# Editing an antibody Fv against a YlxR domain protein

Target, a YlxR domain-containing protein from Bacillota: MMQNKRVPKRTCVACRESGDKRELLRIVRTPEGEVKIDPTGKLNGRGAYVCKNKECFEKLQKTHALDKAFKMSVGSEFFEEAFKELFGEQ

Starting Fv: VH: QVQLVQSGAEVKKPGASVKVSCKAFGYNFEDSEMHWVRQAPGQGLEWVGWIDPEDGETRYAQKFQGRVTMTRDTSISTAYMELSRLRSDDTAVYYCAREDPGLGDAFSSWGQGTMVTVSS VL: DIQMTQSPSSVSASVGDRVTIACQASQYINNYLNWYQQRPGKAPQLLIYAASKLQSGVPSRFSGSGSGTDFTLTINSLQPEDFATYYCQQNLILPFTFGGGTKLEIK

Folding the sequences together gives this model.
């Protein structure tokens, strides 16, 4: 069925650009309140999407866009691990 | 035009419960999150809690945890706030307020308020 | 929780005056700061969102400024209908806390 094959469009919470869901990285706030990168999109919880680039991740941290999206504080630990995992930063 | 219409004033005794309704008009009810804010006579605004009408997720201010329940009925575009074990310092006007995504999630529309009076 | 401190708690002013109201957040909130006006016996009404953006229909004599932790509402050339109570509110993280309010009274 056509609606079952349509990839939903999502908006990056950092730069506000919309794109194909597969072009954006999902970050999830789980029901337990944990914030995780969700590359497969299968984790339960409230999702926020961000472009897979360093500029947008830096903007998330600087502007608190992820805090706003989840209505909770997102600590530096998440960003430190995300930069390491996604962009090779140490 | 967006409008939030609340149920009428209530007079309750200590220990009772109250359930206030807030019916939404003029927008897609599931697209905007709903907040409840109260104001005791002569006092400022106090946030009570929040509900996402899409999935029913809620969060409550710590002082109300265990006494407040927020629900919604999407079929009639209505949000509810129930406060139990009432005491005299719960006397206040209770407002529902709509979070507007187009205005930075500010509260662009408020209900008219529901006065809840708790007295022996 | 993020505490919002408003000052002053009341202001006495005349029609035509310029009034400023300050709001300070206990931690960084970027520009996630709103201002509301409440006339006696009425629900609050949104004036300014995102620190500086005027809601539709709000007269241009109202302006907001600031970012981070320090914010200001300015009313230029007060009108009789502006005598009300004003509240700031942060809407970055729950609970969305309000300042204590500033009552603007006629002198």
């Amino acid at each position: 069925m056509m609606q079952n094959k349509r990839v939903p469009k999502r908006t990056c919470v950092a730069c506000r650009e919309s794109g194909d869901k597969r072009e954006l990285l999902r970050i999830v706030r789980t029901p337990e309140g944990e914030v995780k990168i969700d590359p497969t999109g299968k984790l339960n919880g409230r999702g926020a999407y961000v472009c897979k680039n360093k500029e947008c991740f830096e903007k998330l941290q600087k502007t608190h866009a992820l805090d706003k999206a989840f209505k909770m504080s997102v600590g530096s630990e998440f960003f430190e691990e995300a930069f390491k995992e996604l962009f090779g930063e140490q | 035009q967006v409008q939030l219409v609340q149920s009428g004033a209530e007079v309750k005794k200590p220990g009772a419960s109250v359930k206030v309704s807030c019916k939404a008009f003029g927008y897609n009810f599931e697209d905007s999150e709903m907040h409840w804010v109260r104001q005791a006579p002569g006092q400022g605004l106090e946030w009570v809690g929040w509900i996402d009408p899409e999935d029913g997720e809620t969060r409550y201010a710590q002082k109300f945890q265990g006494r407040v329940t927020m629900t919604r009925d999407t079929s009639i575009s209505t949000a509810y706030m129930e406060l139990s074990r009432l005491r005299s310092d719960d006397t206040a006007v209770y407002y529902c307020a709509r979070e507007d995504p187009g205005l930075g999630d500010a509260f662009s529309s408020w209900g008219q308020g529901t006065m809840v009076t708790v007295s022996s | 929780d993020i505490q919002m401190t408003q000052s002053p708690s009341s202001v006495s002013a005349s029609v035509g005056d310029r009034v400023t109201i300050a709001c300070q957040a206990s931690q960084y909130i970027n520009n996630y700061l709103n201002w509301y006006q409440q006339r006696p016996g009425k629900a609050p009404q949104l004036l300014i969102y995102a620190a500086s953006k005027l809601q539709s229909g709000v007269p241009s004599r109202f302006s907001g400024s600031g970012s981070g932790t320090d914010f200001t509402l300015t009313i230029n050339s007060l009108q009789p209908e502006d005598f009300a109570t004003y509240y700031c509110q942060q809407n970055l993280i729950l609970p969305f806390t309000f300042g204590g309010g500033t009552k603007l009274e006629i002198k």

The site on the target was rich in positive charge. It included Thr63, Asp67 and Lys68 in helices, His64, Lys71 and Met72 in loops, and Arg29 and Arg46 on strands.

All structures were computed, and each change in binding is a model's judgment of the variant's interface, not a measurement. Numbering runs sequentially along each chain rather than by an antibody scheme. Each step was made on, and compared with, the working design, meaning the best variant up to that point.

## Step 1: Heavy-chain Gly102Met + light-chain Leu94Asp

Heavy-chain Gly102 had no lasting contact with the target, while light-chain Leu94 lay against target Lys71 and shared a backbone-to-backbone hydrogen bond with it. Together the edits brought a large predicted loss and were dropped. The variant could not be placed reliably on the target. Losing the nonpolar cover on the lysine may have mattered, but neither edit was tested alone.

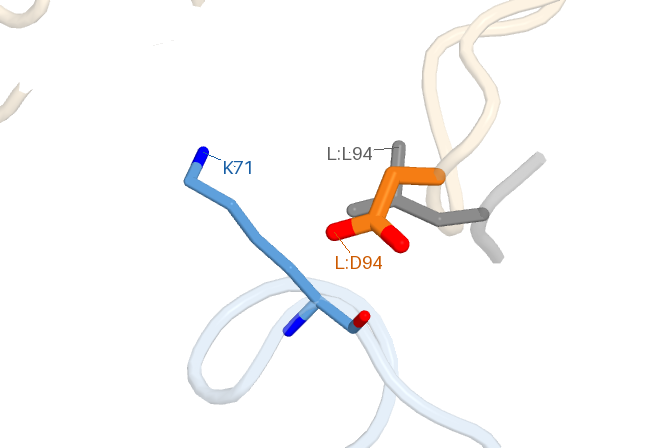
Light-chain Leu94Asp beside target Lys71, with the old side chain gray, the new one orange and the target blue. Throughout, dashed lines are the polar contacts of just the one model drawn; some don't hold up in repeat predictions, and the text doesn't count them.

## Step 2: Heavy-chain Glu99Gln

Heavy-chain Glu99, in CDR-H3, formed a salt bridge with target Lys71. Glutamine was expected to hurt badly and was not kept. No dependable pose emerged. Because glutamine has nearly the shape of glutamate, the missing negative charge was the likely cause.

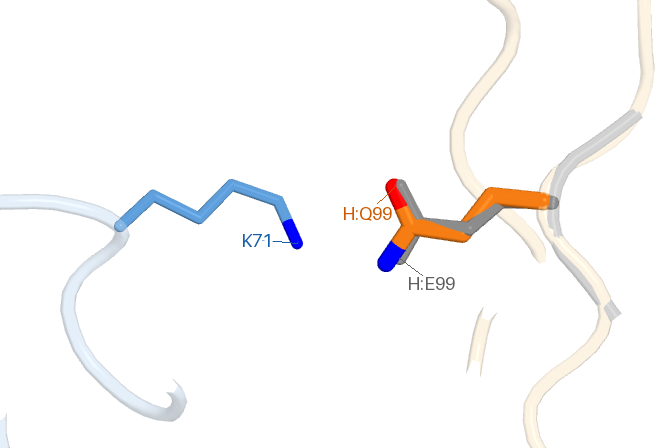
Heavy-chain Glu99Gln near target Lys71, with the variant laid onto the earlier design's pose.

## Step 3: Heavy-chain Asp105Trp

Further along CDR-H3, heavy-chain Asp105 rested against target Lys68 and paired with its charge. With tryptophan the predicted loss was large, so the starting Fv remained the working design. The modelled complex was too uncertain to read, though a bulky, neutral ring would be a poor substitute for a salt-bridging acid.

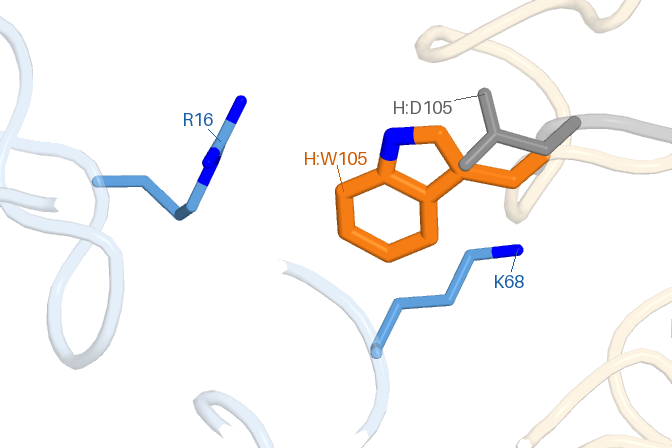
Heavy-chain Asp105Trp with target Arg16 and Lys68.

## Step 4: Heavy-chain Gly104Asp

The neighboring heavy-chain Gly104 only grazed target Lys68. Aspartate gave a predicted gain and entered the working design. Its backbone hydrogen-bonded to that lysine, and light-chain Tyr32 picked up a hydrogen bond to the backbone of target Thr63. Replacing a flexible glycine may have steadied the loop while adding negative charge near a basic surface.

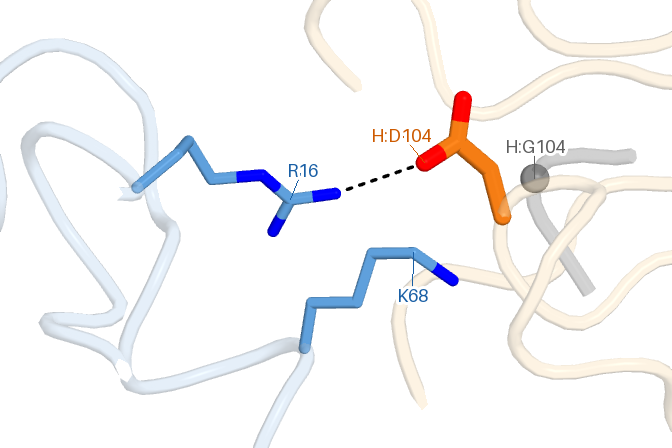
Heavy-chain Gly104Asp with target Arg16 and Lys68.

## Step 5: Light-chain Asn91Asp

Light-chain Asn91, in CDR-L3, hydrogen-bonded through its backbone to target Lys68. The edit was expected to help and was carried forward. Aspartate kept that bond and added a salt bridge to the same lysine, while heavy-chain Asp105 lost its own. The new acid was probably well placed to meet the lysine without adding bulk.

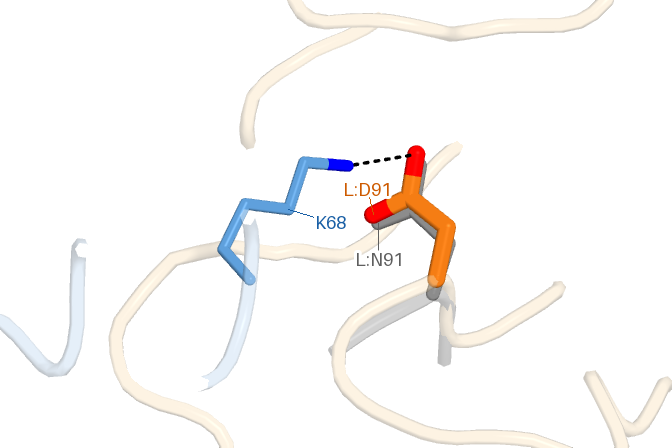
Light-chain Asn91Asp beside target Lys68.

## Step 6: Light-chain Leu92Phe

Light-chain Leu92 sat against target Asp67 and Lys68. A large predicted loss ruled out phenylalanine. The ring nevertheless kept both contacts and reached target His64, and the salt bridge from heavy-chain Asp105 returned. These contacts did not explain the result.

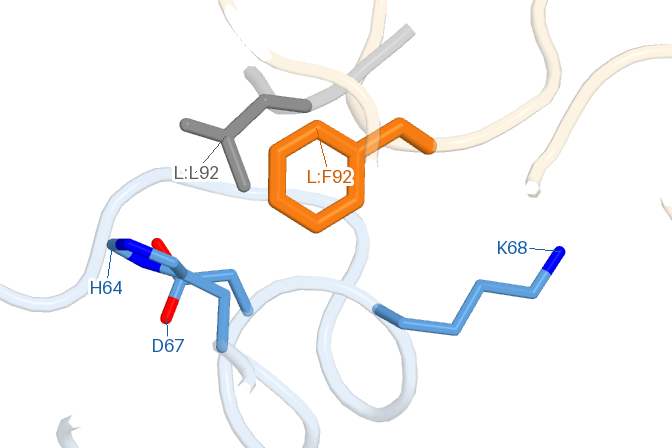
Light-chain Leu92Phe with target His64, Asp67 and Lys68.

## Step 7: Heavy-chain Asp55Ser + light-chain Phe96Tyr

Heavy-chain Asp55, in CDR-H2, made no consistent contact, and light-chain Phe96, in CDR-L3, leaned on target Lys71. The pair produced a predicted gain, and both edits joined the working design. The serine also found no partner, but the tyrosine hydrogen-bonded to the lysine, and heavy-chain Asp105 regained its salt bridge with target Lys68. The added hydroxyl offered a plausible explanation, although the effects of the two edits were not separated.

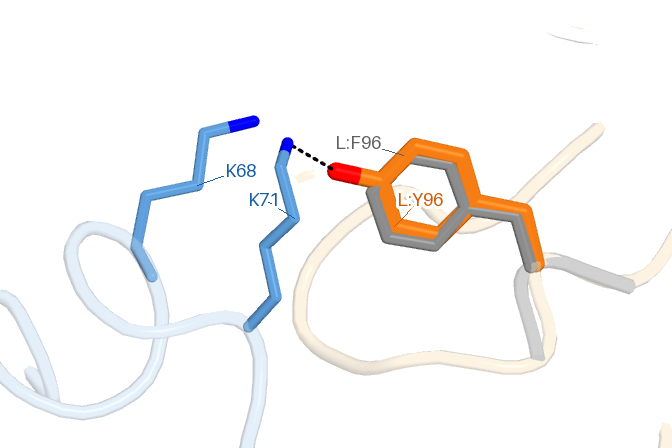
Light-chain Phe96Tyr with target Lys68 and Lys71.

## Step 8: Light-chain Tyr32Phe

In CDR-L1, light-chain Tyr32 touched target His64 and Lys68 and hydrogen-bonded to the backbone of target Thr63. Removing its hydroxyl left predicted binding about the same, and tyrosine stayed. Phenylalanine retained only the packing against the lysine, suggesting that the other contacts added little.

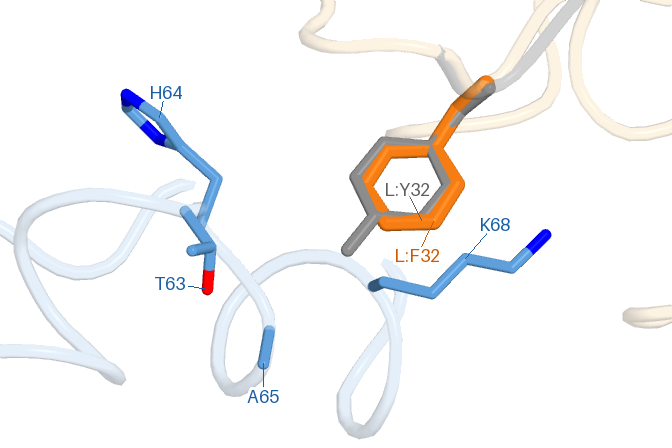
Light-chain Tyr32Phe with target Thr63, His64, Ala65 and Lys68.

## Step 9: Heavy-chain Glu99Lys

Heavy-chain Glu99 still held its salt bridge with target Lys71. Reversing the charge was expected to hurt severely, and the edit was discarded. The new lysine sat close to target Lys68 and Lys71. Heavy-chain Asp105 lost its salt bridge, and light-chain Tyr96 went from hydrogen bonding to simple packing. Repulsion probably contributed, but the neutral glutamine of step 2 suggested that removing the acid was costly in itself.

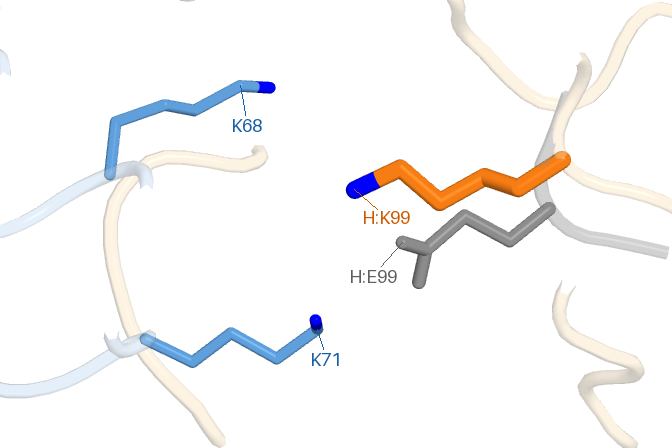
Heavy-chain Glu99Lys with target Lys68 and Lys71.

## Step 10: Heavy-chain Glu33Arg

Heavy-chain Glu33, in CDR-H1, formed salt bridges with both target Arg46 and Lys71. Arginine caused a large predicted loss and was set aside. The variant had no trustworthy placement on the target. A long, positive side chain would presumably repel both former partners.

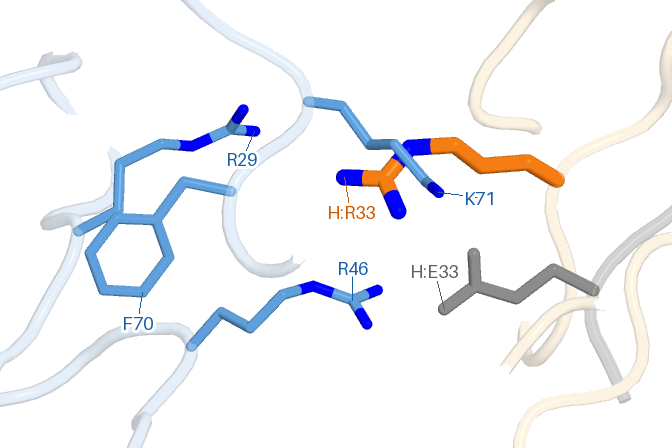
Heavy-chain Glu33Arg with target Arg29, Arg46, Phe70 and Lys71.

## Step 11: Light-chain Leu94Trp

Light-chain Leu94 met target Lys71 through both packing and a backbone hydrogen bond. The result with tryptophan was a predicted loss, so leucine remained. Both contacts survived, but their surroundings shifted. Heavy-chain Glu33 and Trp50 let go of that lysine, and heavy-chain Asp52 lost its salt bridge with target Arg46. The larger ring may have disturbed this network by more than the lysine's new salt bridge with heavy-chain Asp105 and packing with light-chain Tyr96 could repay.

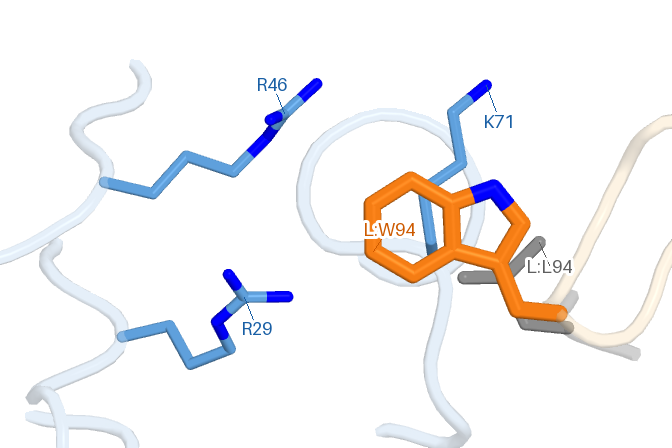
Light-chain Leu94Trp with target Arg29, Arg46 and Lys71.

## Step 12: Light-chain Asn30Tyr

Light-chain Asn30, in CDR-L1, hydrogen-bonded to the backbone of target Thr63. Tyrosine was expected to hurt greatly and was not adopted. It gave up that bond and lay against target His64, which light-chain Tyr28 no longer touched. Light-chain Leu92 parted from target Asp67 and heavy-chain Asp105 lost its salt bridge, although heavy-chain Trp50 reached target Arg46. A small polar side chain seemed to fit here better than a ring.

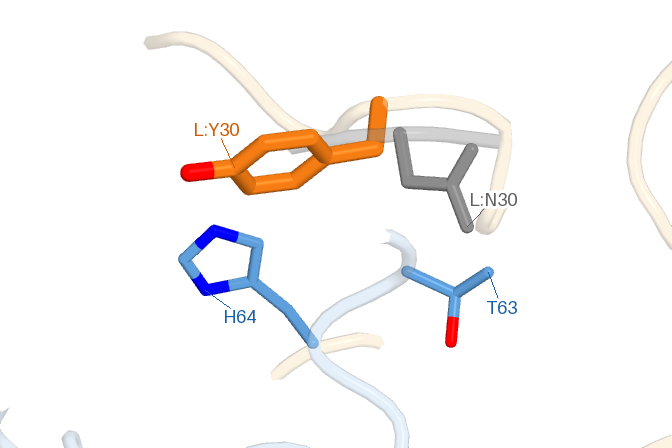
Light-chain Asn30Tyr with target Thr63 and His64.

## Step 13: Heavy-chain Glu57Tyr

In CDR-H2, heavy-chain Glu57 formed a salt bridge with target Arg29. A predicted loss followed the edit, leaving the working design as it was. Tyrosine found no stable contact, and the salt bridges from heavy-chain Asp52 to target Arg46 and from heavy-chain Asp105 to target Lys68 also disappeared. The glutamate likely helped hold its loop against the target's arginines.

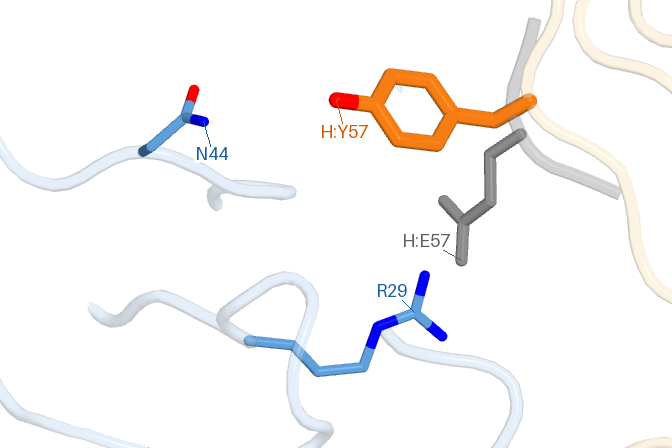
Heavy-chain Glu57Tyr with target Arg29 and Asn44.

## Step 14: Heavy-chain Glu57Leu + heavy-chain Asp105Trp

These two acids paired with target Arg29 and Lys68, respectively. Replacing both gave a large predicted loss, and neither edit was kept. Leucine made no regular contact, while tryptophan lay against the lysine with no charge to offer. That lysine gained bonds to heavy-chain Glu99 and light-chain Tyr96 but lost the one to heavy-chain Asp104, and light-chain Leu92 left target Asp67. The outcome agreed with steps 3 and 13, though each edit's share was unknown.

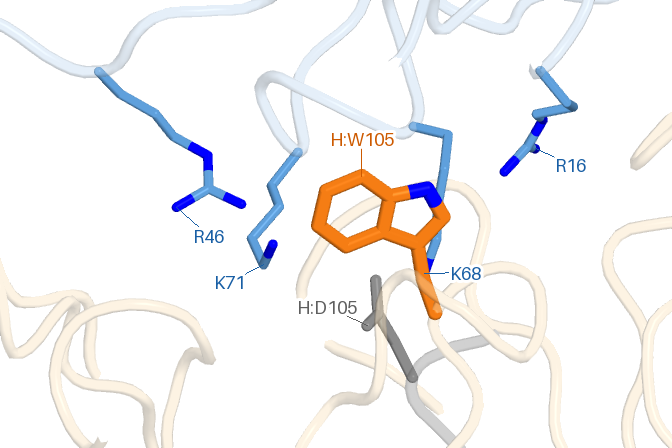
Heavy-chain Asp105Trp with target Arg16, Arg46, Lys68 and Lys71.

## Step 15: Heavy-chain Glu33Asp

This edit shortened heavy-chain Glu33, the acid bridging target Arg46 and Lys71. Predicted binding was essentially unchanged, and glutamate was retained. Aspartate kept both salt bridges, although heavy-chain Asp105 lost contact with target Lys68. Taken with step 10, this suggested that charge mattered more here than length.

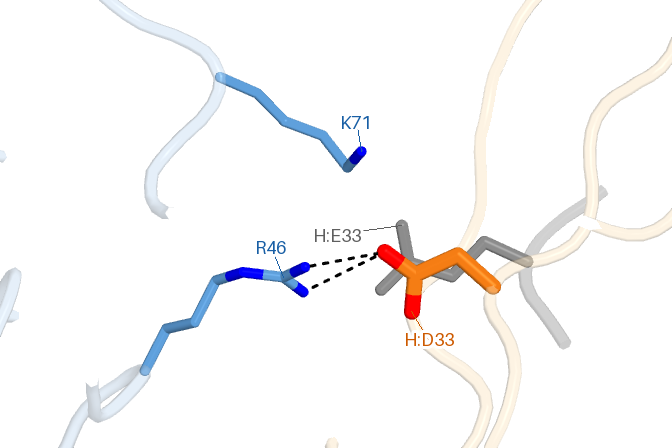
Heavy-chain Glu33Asp with target Arg46 and Lys71.

## Step 16: Light-chain Ser52Asp

Light-chain Ser52, in CDR-L2, had no persistent partner on the target. Aspartate was expected neither to help nor to hurt, so serine stayed. The acid also made no lasting contact and was probably too distant for its charge to count.

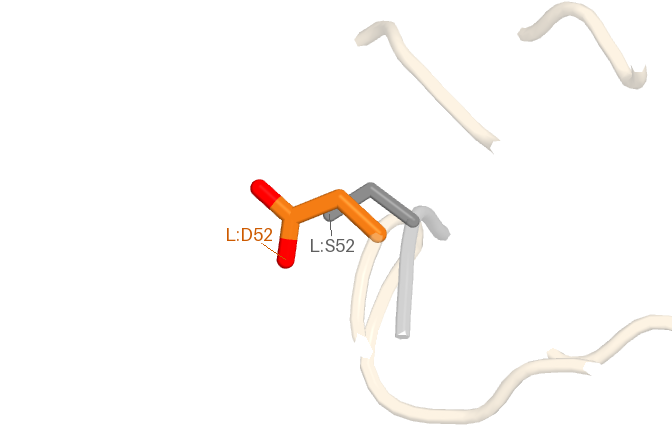
Light-chain Ser52Asp, with no target residue close enough to be drawn.

## Step 17: Heavy-chain Arg59Tyr

Heavy-chain Arg59, in CDR-H2, sat near the like charge of target Arg29. The prediction held about level with tyrosine, and the working design kept arginine. The edit removed the close pair of positive charges but formed no stable contact in its place. Any repulsion may have been mild, perhaps softened by heavy-chain Glu57.

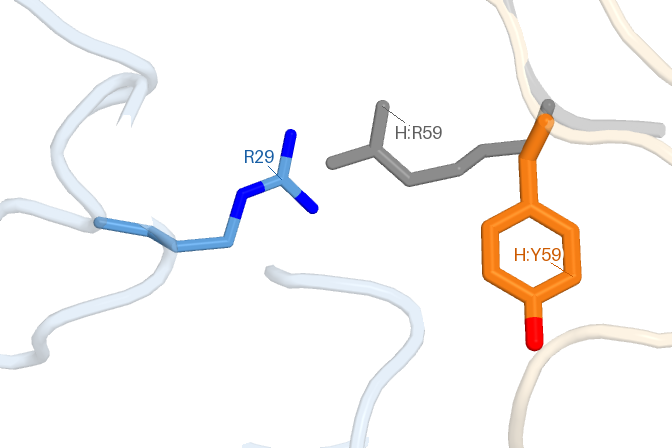
Heavy-chain Arg59Tyr near target Arg29.

## Step 18: Light-chain Tyr96Glu

Light-chain Tyr96 hydrogen-bonded to target Lys71. Glutamate led to a predicted loss and was not carried forward. Despite its complementary charge, it hardly reached the lysine. Both phenylalanine and tyrosine had made contact from this position, so an aromatic ring probably supplied useful reach and shape.

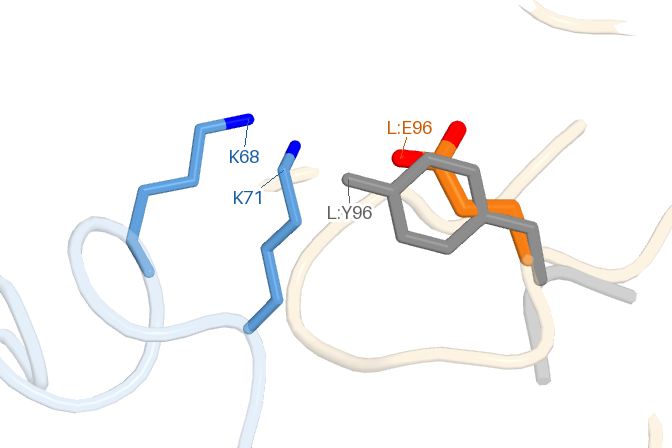
Light-chain Tyr96Glu with target Lys68 and Lys71.

## The best design

The overall best was the working design from step 7, carrying heavy-chain Asp55Ser + Gly104Asp and light-chain Asn91Asp + Phe96Tyr. It showed a large predicted gain over the start, and its interface was modelled with confidence.

Final Fv: VH: QVQLVQSGAEVKKPGASVKVSCKAFGYNFEDSEMHWVRQAPGQGLEWVGWIDPESGETRYAQKFQGRVTMTRDTSISTAYMELSRLRSDDTAVYYCAREDPGLDDAFSSWGQGTMVTVSS VL: DIQMTQSPSSVSASVGDRVTIACQASQYINNYLNWYQQRPGKAPQLLIYAASKLQSGVPSRFSGSGSGTDFTLTINSLQPEDFATYYCQQDLILPYTFGGGTKLEIK

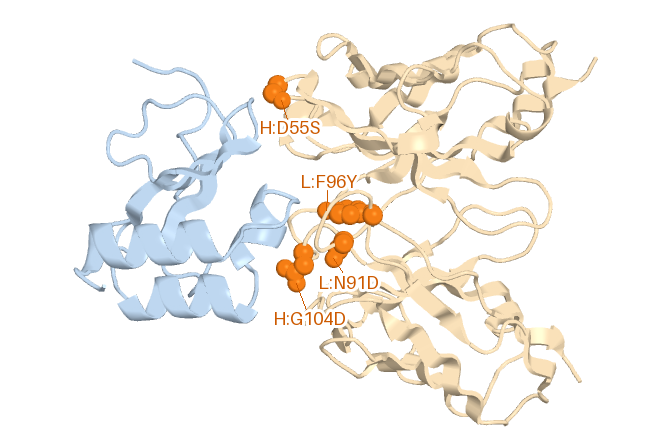
The whole final complex, with the target pale blue, the binder pale orange and the side chains that differ from the start as orange spheres.

## What this target wants from a binder

The predictions favor acids placed directly against the target's basic residues. Heavy-chain Glu99 and Glu33 meet target Lys71, and aspartate serves about as well at the latter position. Light-chain Asp91 and heavy-chain Asp104 and Asp105 gather around target Lys68. Heavy-chain Glu57 pairs with target Arg29, and heavy-chain Glu33 and Asp52 with target Arg46.

Around these charges, the predictions favor a close fit from the light chain: leucines at 92 and 94, a small hydrogen-bonding asparagine at 30, and a ring at 32, where the hydroxyl appears optional. Light-chain position 96 suits an aromatic residue, with tyrosine able to hydrogen-bond to target Lys71.

They argue against neutralizing or reversing the salt-bridging acids, and against bulky rings at light-chain 30, 92 and 94 or heavy-chain 57 and 105. Extra negative charge is not expected to help everywhere: it made no clear difference at light-chain 52, away from the target, and gave a predicted loss when it replaced the ring at light-chain 96.